Designing a minibinder for a DUF1772 protein

How does a small helical protein hold on to a surface where acids, bases and greasy side chains lie close together? Charged groups need compensation for the water they give up, while nonpolar ones need a close fit. That was the problem posed by this site on a DUF1772-domain-containing protein from leotiomyceta.

The target sequence: MAPTGLVSLAQWAGIVVPSIYTGMTLQDSLAVGTFLAYAQPKTLAKQWLHMYQRGPYWVIPTVVVSAVSNGYLAWHSSGGPDSTQRNAYIIGAAIAWSVLPTTFVYFEPGINGACKWKVQSLLATEGFSMPKFNGIPSSVRHSATPATKAWAEKLSMKELVEMWERRNHGRWVVSLLAAAVSGYATFCL

The starting binder, 86 residues long: SKKKIKKIIKKIIKVIAEIDKLRKELSPLYKVLGRIEEKLEETGGGYPDAEEDEKEVKKLEKEIEKLKKKIIKKAKKLIKLILKLL

Backbone model:
């Protein structure tokens, strides 16, 4: 039998960690929404970029811990009388992991990339530039497709940040669902 | 009672729809405001209609503030309705 302490730790992490992610990510959307009415274009660009670039410091660890905790619990549950609890933990792990592919495949080449180009455009007079994409996803490098870059050039920073706020709500909803599934598996199954 | 809970849920859905409608009214205001503000920043106001554009910015800011106040009022109503389910 596995140690009770490790299972308990994974059960805690599978609920608490994605809940922390949910709260922090929701706050990013709410904070940006607060800035939209009053921030001048260059100020908004700086505020968005600093918020965005600090995200990976907590986003990646919370997603990985959430996914690994649910994966461990699924493996630990494999010896039970039926597969329902195991399958729930598998689903929780899959939901938690989906945040990263969604970010790298959808957000980075799209709205995040567009916002980064617009930030560079607005702040160029202050000497700011970002390096081109080098094959490794990074918050400090450009990530937009050429079509997205062209699209960003046509829009104001406020238009882009409003779109970012709306789309960013999807990320915390996914993580909240992961926490709910993990909690259901732990307390109801 | 089951009938009271269903009625409260219907009111919650209606308030969410009202908030969504107000948010859709905000989007075009942010579009116009953002584009004018960027023009003013880029040019330093060095074009013939700059004073009219500065007045439009103030007008848009007032309209946005008015809509935000309406959204806050609806959000407070939504919270009260959700608390009735407890």
């Amino acid at each position: 039998m596995a140690p009770t302490g490790l299972v308990s730790l994974a059960q805690w992490a599978g609920i608490v960690v994605p809940s922390i992610y949910t709260g922090m990510t929701l706050q990013d959307s709410l904070a940006v929404g607060t800035f939209l009415a009053y921030a001048q274009p260059k100020t908004l660009a700086k505020q968005w970029l600093h918020m965005y670039q600090r995200g990976p410091y907590w986003v990646i660890p919370t997603v990985v811990v959430s996914a690994v905790s649910n994966g461990y619990l699924a493996w630990h549950s494999s010896g039970g009388p039926d597969s329902t609890q195991r399958n729930a933990y598998i689903i929780g792990a899959a939901i938690a992991w989906s945040v990263l592919p969604t970010t790298f495949v959808y957000f980075e080449p799209g709205i995040n990339g567009a916002c980064k180009w617009k930030v560079q455009s607005l702040l160029a007079t202050e000497g700011f530039s970002m390096p081109k994409f080098n094959g490794i996803p990074s918050s400090v490098r450009h990530s937009a497709t050429p079509a997205t870059k062209a699209w960003a050039e046509k829009l104001s920073m406020k238009e882009l940040v409003e779109m970012w706020e709306r789309r960013n709500h999807g990320r915390w909803v996914v993580s909240l669902l992961a926490a709910a599934v993990s909690g259901y598996a732990t307390f109801c199954l | 009672s089951k009938k009271k809970i269903k009625k409260i849920i219907k009111k919650i859905i209606k308030v969410i729809a009202e908030i969504d409608k107000l948010r859709k009214e905000l989007s075009p205001l942010y579009k116009v405001l953002g584009r004018i503000e960027e023009k003013l920043e880029e040019t330093g106001g060095g074009y013939p209609d700059a004073e009219e554009d500065e007045k439009e910015v103030k007008k848009l800011e007032k309209e946005i503030e008015k809509l935000k106040k309406k959204i806050i009022k609806k959000a407070k109503k939504l919270i009260k309705l959700i608390l009735k389910l407890l």

Every structure and every change in binding was computed, not measured. A script chose the swaps, making each candidate from the running best, which at first was the starting binder.

Candidate 1. The E37→R variant was predicted to engage the target far less strongly than the running best did. On the binder's first helix, E37 had rested against target P41 and formed a salt bridge with target K158. With arginine, no reliable complex emerged, plausibly because two positive charges would now meet.

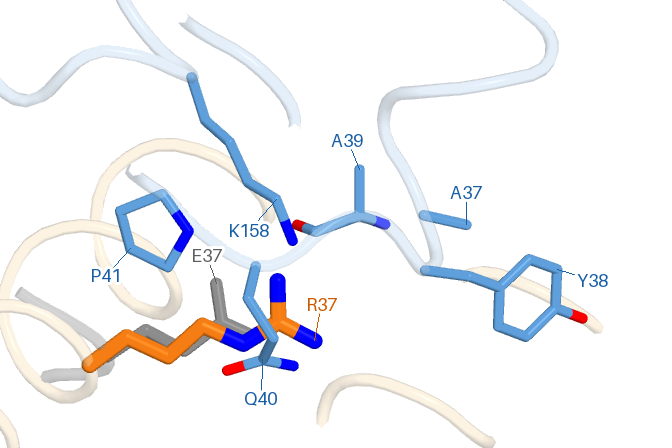
E37→R overlaid on the earlier pose near target P41 and K158, with the old side chain gray, the new one orange and target residues blue. Here and below, any dashes link polar atoms that lie close in one sampled model; the description keeps to bonds found in a majority of the models.

Candidate 2. E38→W + I64→V was evaluated for its effect on binding, and the prediction was strongly unfavorable. First-helix E38 had paired with target K118, hydrogen-bonded to the target's M157 backbone, and lain against its P41, L122 and S156. Second-helix I64 had only grazed target A37. The variant could not be placed with confidence, and losing the glutamate's network seemed the likelier cause.

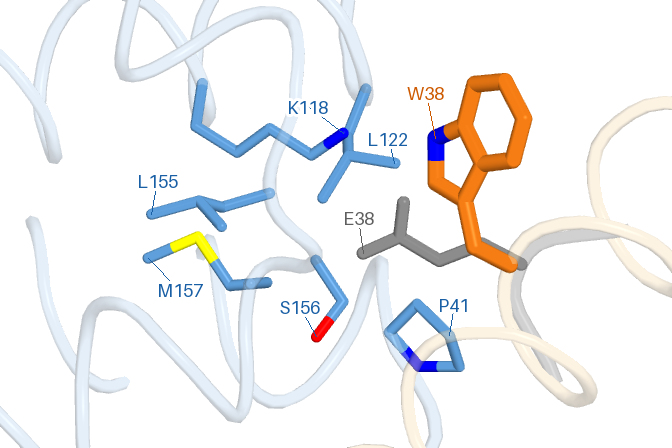
E38→W overlaid on the earlier pose, among target P41, K118, L122 and M157.

Candidate 3. Checked in silico, E38→T looked like a major downgrade. This swap isolated binder position 38, and it alone left no dependable binding pose. Threonine, though polar, was probably too short to reach the glutamate's partners, and it offered target K118 no charge.

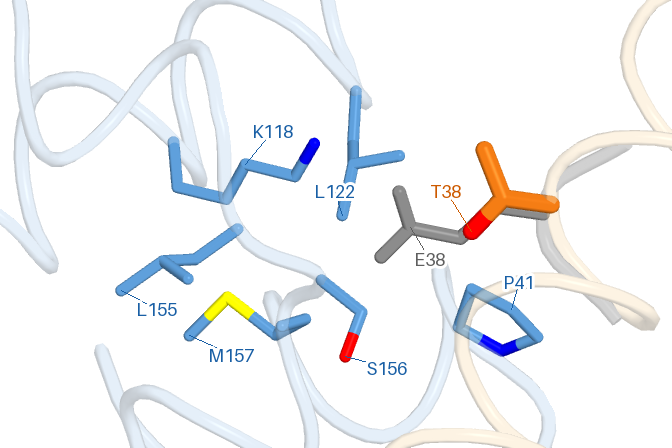
E38→T overlaid on the earlier pose, near target K118, S156 and M157.

Candidate 4. The S27→E + L33→I + E38→L variant was modelled as binding far more weakly than the running best. On the first helix, S27 had hydrogen-bonded to target E162, and L33 had brushed target A37 and K158. No convincing arrangement remained. Removing binder E38 could have sufficed, although an acid beside target E162 may have added repulsion.

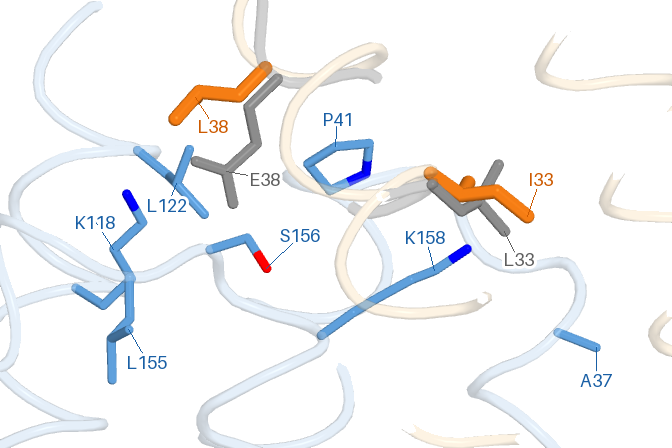
E38→L and L33→I overlaid on the earlier pose, near target A37, K118 and K158.

Candidate 5. S27→K was assessed for binding, and the computed call was neutral. The serine's hydrogen bond to target E162 gave way to a glancing contact. Opposite charges had not produced a salt bridge, and the hydrogen bond appeared dispensable. The starting binder remained the running best.

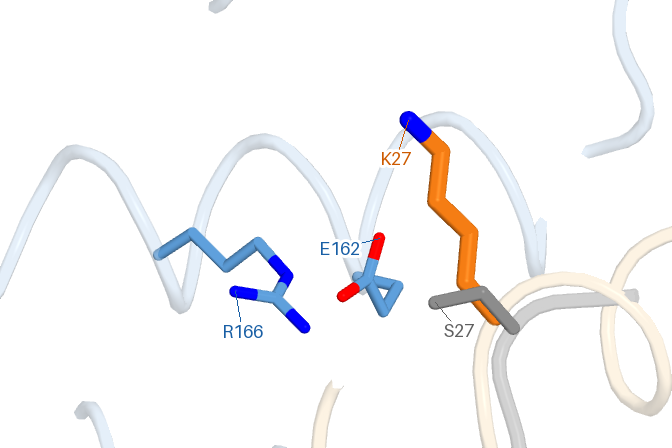
S27→K beside target E162 and R166.

Candidate 6. In silico, K31→G + K68→R looked like an upgrade. First-helix K31 had leaned on target E159, which glycine only skimmed. On the second helix, arginine traded a hydrogen bond to the target's G33 backbone for faint contacts nearby. The benefit may have been indirect, since binder R23 gained a salt bridge to target E162 and binder Y30 settled against target K158. Neither swap could be credited alone, and both were carried forward.

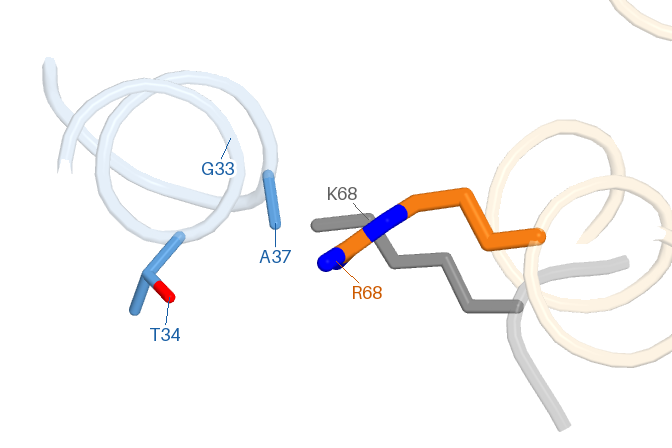
K68→R beside target G33, T34 and A37.

Candidate 7. The Y30→M + G31→W + E38→V variant was expected to hold the target far less firmly than the running best did. First-helix Y30 had nestled against target L36, K158 and E162, with a backbone hydrogen bond to target S156. The candidate had no trustworthy pose. It had lost an aromatic ring and the glutamate while adding bulk, so the blame could not be divided.

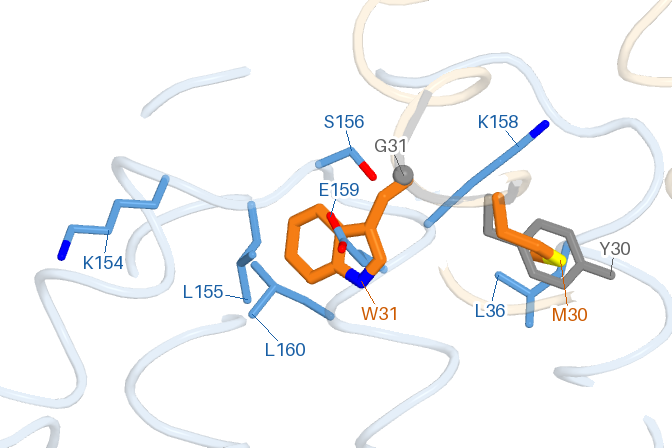
Y30→M and G31→W overlaid on the earlier pose, near target L36, K158 and E159.

Candidate 8. L33→Q was evaluated, and the predicted effect on binding was favorable. Leucine had scarcely reached target K158, whereas glutamine hydrogen-bonded to it. An amide can accept a hydrogen bond from lysine, which likely made it the better neighbor. The swap joined the running best.

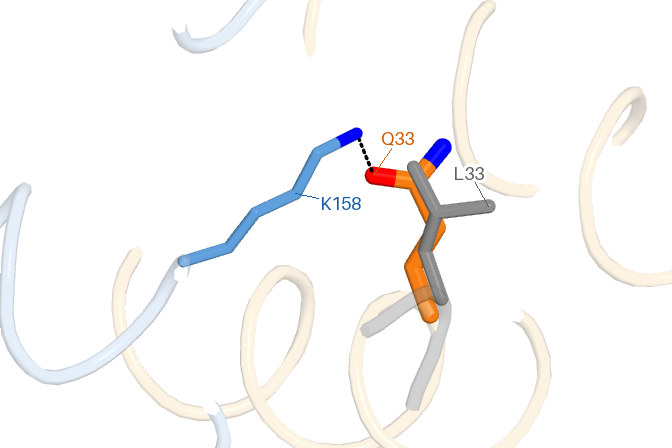
L33→Q beside target K158.

Candidate 9. Checked computationally, G31→H + G34→S + R68→H looked like a steep downgrade. Both first-helix glycines had lightly touched target S156, and binder R68 had by now formed a salt bridge with target E165. The variant's placement was uncertain. Crowding where the helix ran close to the target, loss of the bridge, or both could have been responsible.

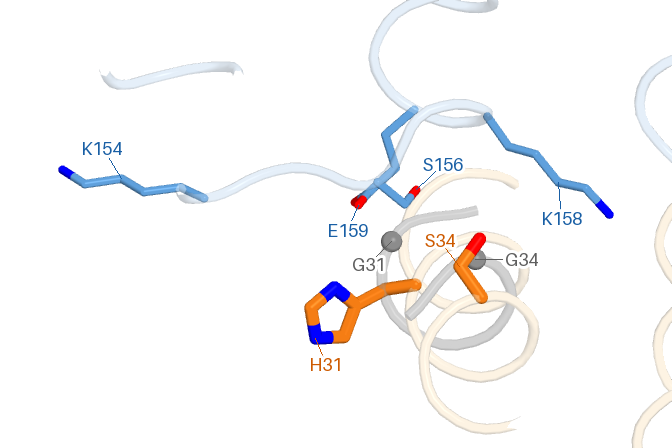
G31→H and G34→S near target S156, K158 and E159.

Candidate 10. The S27→N + Y30→R + R68→M variant was predicted to engage far less strongly than the running best. Binder S27 had been making only light contacts, so suspicion fell on losing the tyrosine's packing and the bridge to target E165. The new arginine might also have been repelled by target K158, but there was no reliable structure to settle this.

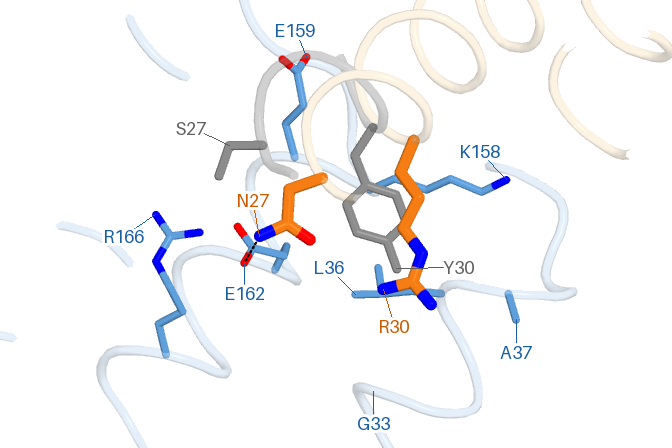
Y30→R and S27→N near target L36, K158, E162 and R166.

Candidate 11. For G31→Q + Q33→F + E38→R, the computed verdict on binding was strongly unfavorable. No credible pose was found. Phenylalanine could not keep the hydrogen bond to target K158, and arginine would present a like charge to target K118. The result fitted the earlier losses of binder E38 without isolating that swap.

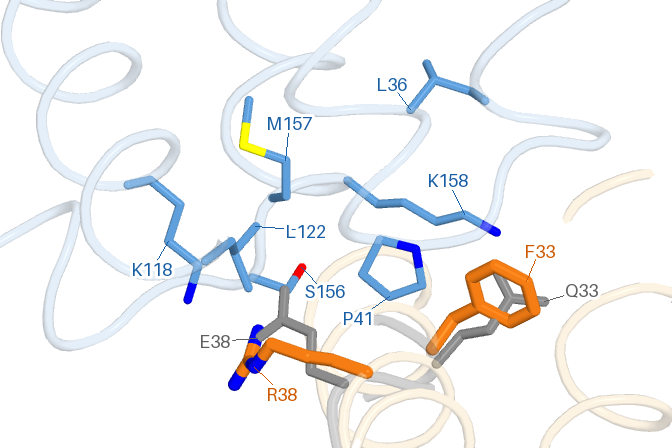
E38→R and Q33→F overlaid on the earlier pose, near target K118, M157 and K158.

Candidate 12. In the model, S1→D + Y30→Q looked like a large downgrade. The binder's first residue made no lasting target contact in either form, which pointed toward position 30. Glutamine only skirted target L36, K158 and E162, where the ring had packed. Binder R23 and R68 also lost salt bridges, to target E162 and E165 respectively, suggesting that the tyrosine helped seat the wider interface.

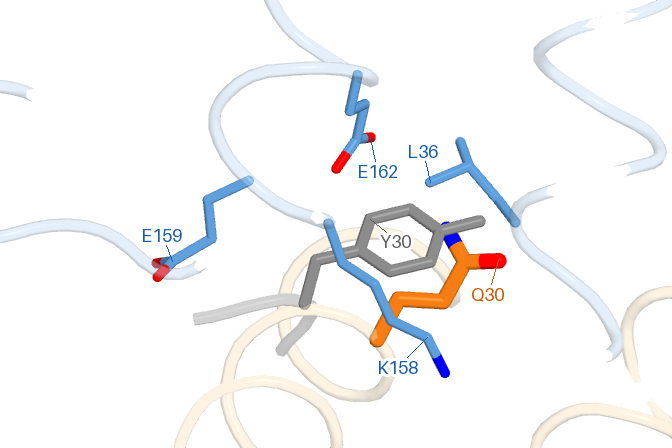
Y30→Q among target L36, K158 and E162.

Candidate 13. The D20→L + R23→Y + G31→A variant was predicted to engage the target more strongly than the running best did. Along the first helix, D20 had lacked a steady partner, but leucine lay against target R166. Tyrosine exchanged the arginine's salt bridges to target E162 and E165 for hydrogen bonds to target E165 and H169, packing against both and against R166. Alanine met target E159.

Farther away, second-helix I79 gained contact with target W172 and L176, and binder I82 with L176. This broader packing apparently outweighed the lost bridges and two other lost contacts, binder Y30 with target S156 and binder E38 with target L122. All three swaps were kept, their separate contributions unknown.

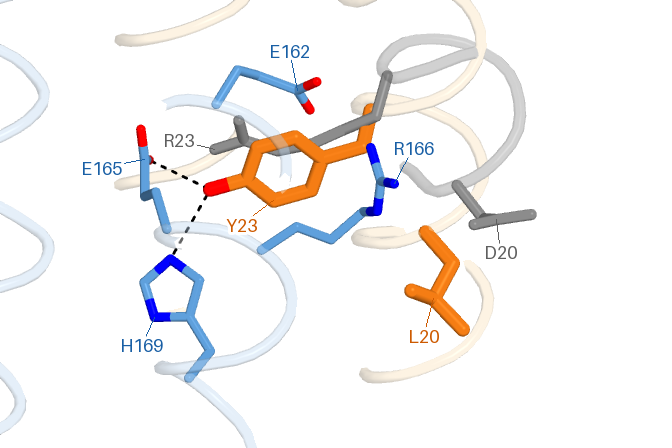
R23→Y and D20→L near target E162, E165, R166 and H169.

Candidate 14. E41→R was evaluated for binding, and the prediction was sharply unfavorable. First-helix E41 had sat against target P41 and K42 and hydrogen-bonded to the K42 backbone. Arginine merely brushed target L122, and binder E38 lost its bonds to target K118 and M157. Reversing the charge near two lysines seemed to unsettle the whole patch.

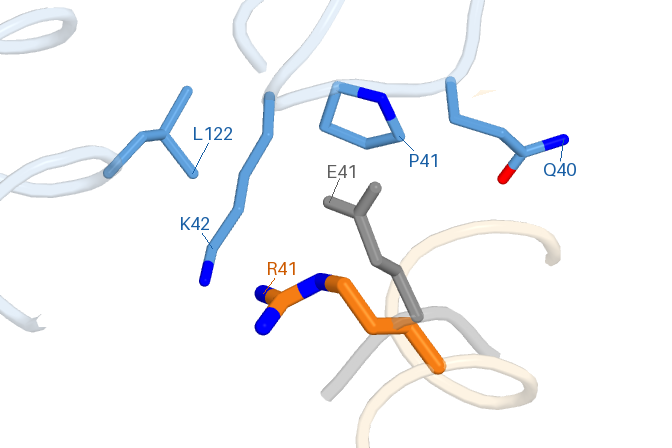
E41→R near target P41, K42 and L122.

Candidate 15. Checked in silico, E41→P + I82→L looked like a severe downgrade. Proline kept none of the glutamate's contacts and may have distorted the helix. Leucine retained target L176 but lost L177, and binder L86 lost touch with target G183. Either swap could have been costly.

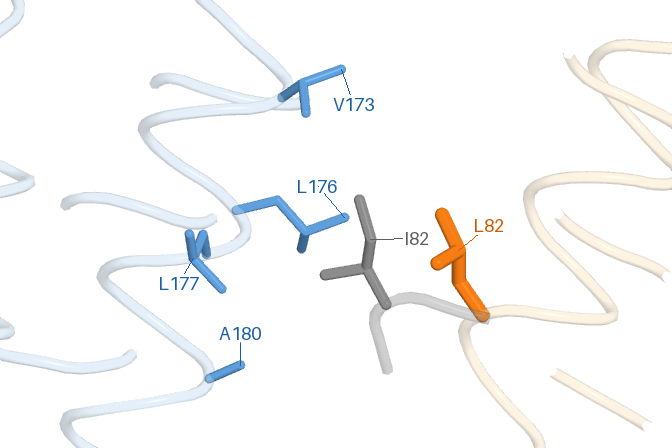
I82→L among target V173, L176, L177 and A180.

Candidate 16. The I82→V variant was computed to bind far less strongly than the running best. Isoleucine had spanned target L176 and L177, while valine, one carbon smaller, reached only L176. Leucine had missed the same partner, suggesting that shape mattered as well as greasiness, though one lost contact hardly explained so large a drop.

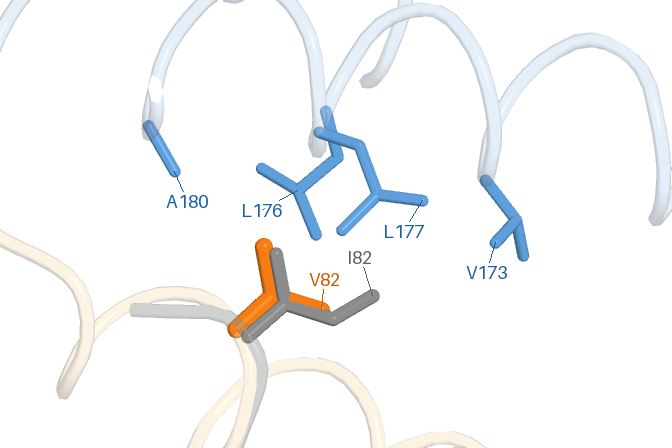
I82→V beside target L176 and L177.

Candidate 17. E38→L + E41→D + I79→L was assessed, and the predicted effect on binding was strongly unfavorable. The swaps removed the binder's charge opposite target K118, shortened the acid that had reached target K42, and reshaped the side chain against target W172 and L176. No dependable complex resulted. Losing binder E38 was again a plausible cause, leaving the two conservative swaps unjudged.

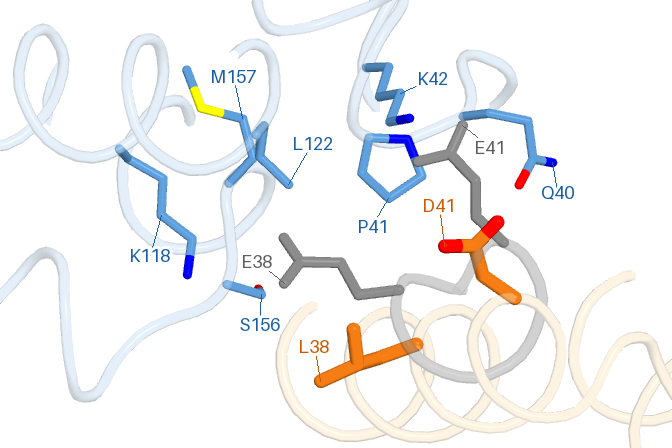
E38→L and E41→D overlaid on the earlier pose, near target P41, K42, K118 and M157.

The overall best was candidate 13, with a confidently modelled interface and far better predicted binding than the start. It differed from the start by D20→L + R23→Y + K31→A + L33→Q + K68→R.

Its sequence: SKKKIKKIIKKIIKVIAEILKLYKELSPLYAVQGRIEEKLEETGGGYPDAEEDEKEVKKLEKEIEKLRKKIIKKAKKLIKLILKLL

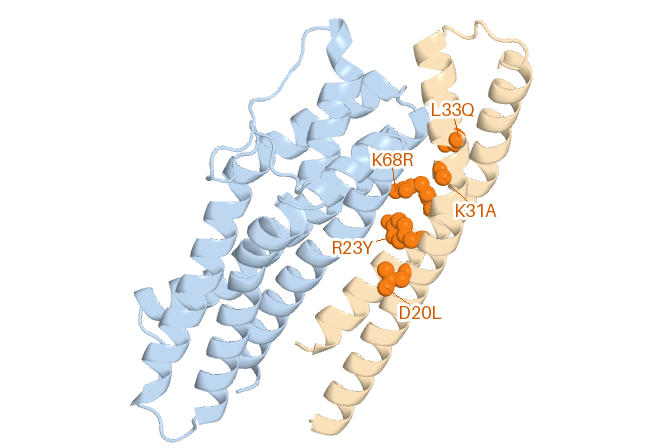
The whole final complex, with the target pale blue, the binder pale orange and side chains that differ from the start as orange spheres.

So what did this target want? The predictions favored glutamates at binder positions 37, 38 and 41, gathered around target P41 and meeting target K158, K118 and the K42 backbone respectively. They favored tyrosine at binder position 30 for packing, and glutamine at 33 to hydrogen-bond with target K158. On the second helix, they preferred isoleucine at 82 against target L176 and L177, with binder I79 alongside. Leucine at binder position 20, tyrosine at 23, a small residue at 31 and arginine at 68 were favored too, though only within combined swaps.

The predictions argued against reversing the charge of those glutamates, replacing binder E38 with any residue tried, or trimming binder I82. On the less direct evidence of combined swaps, they also discouraged removing the binder's ring at position 30 or putting bulk at 31.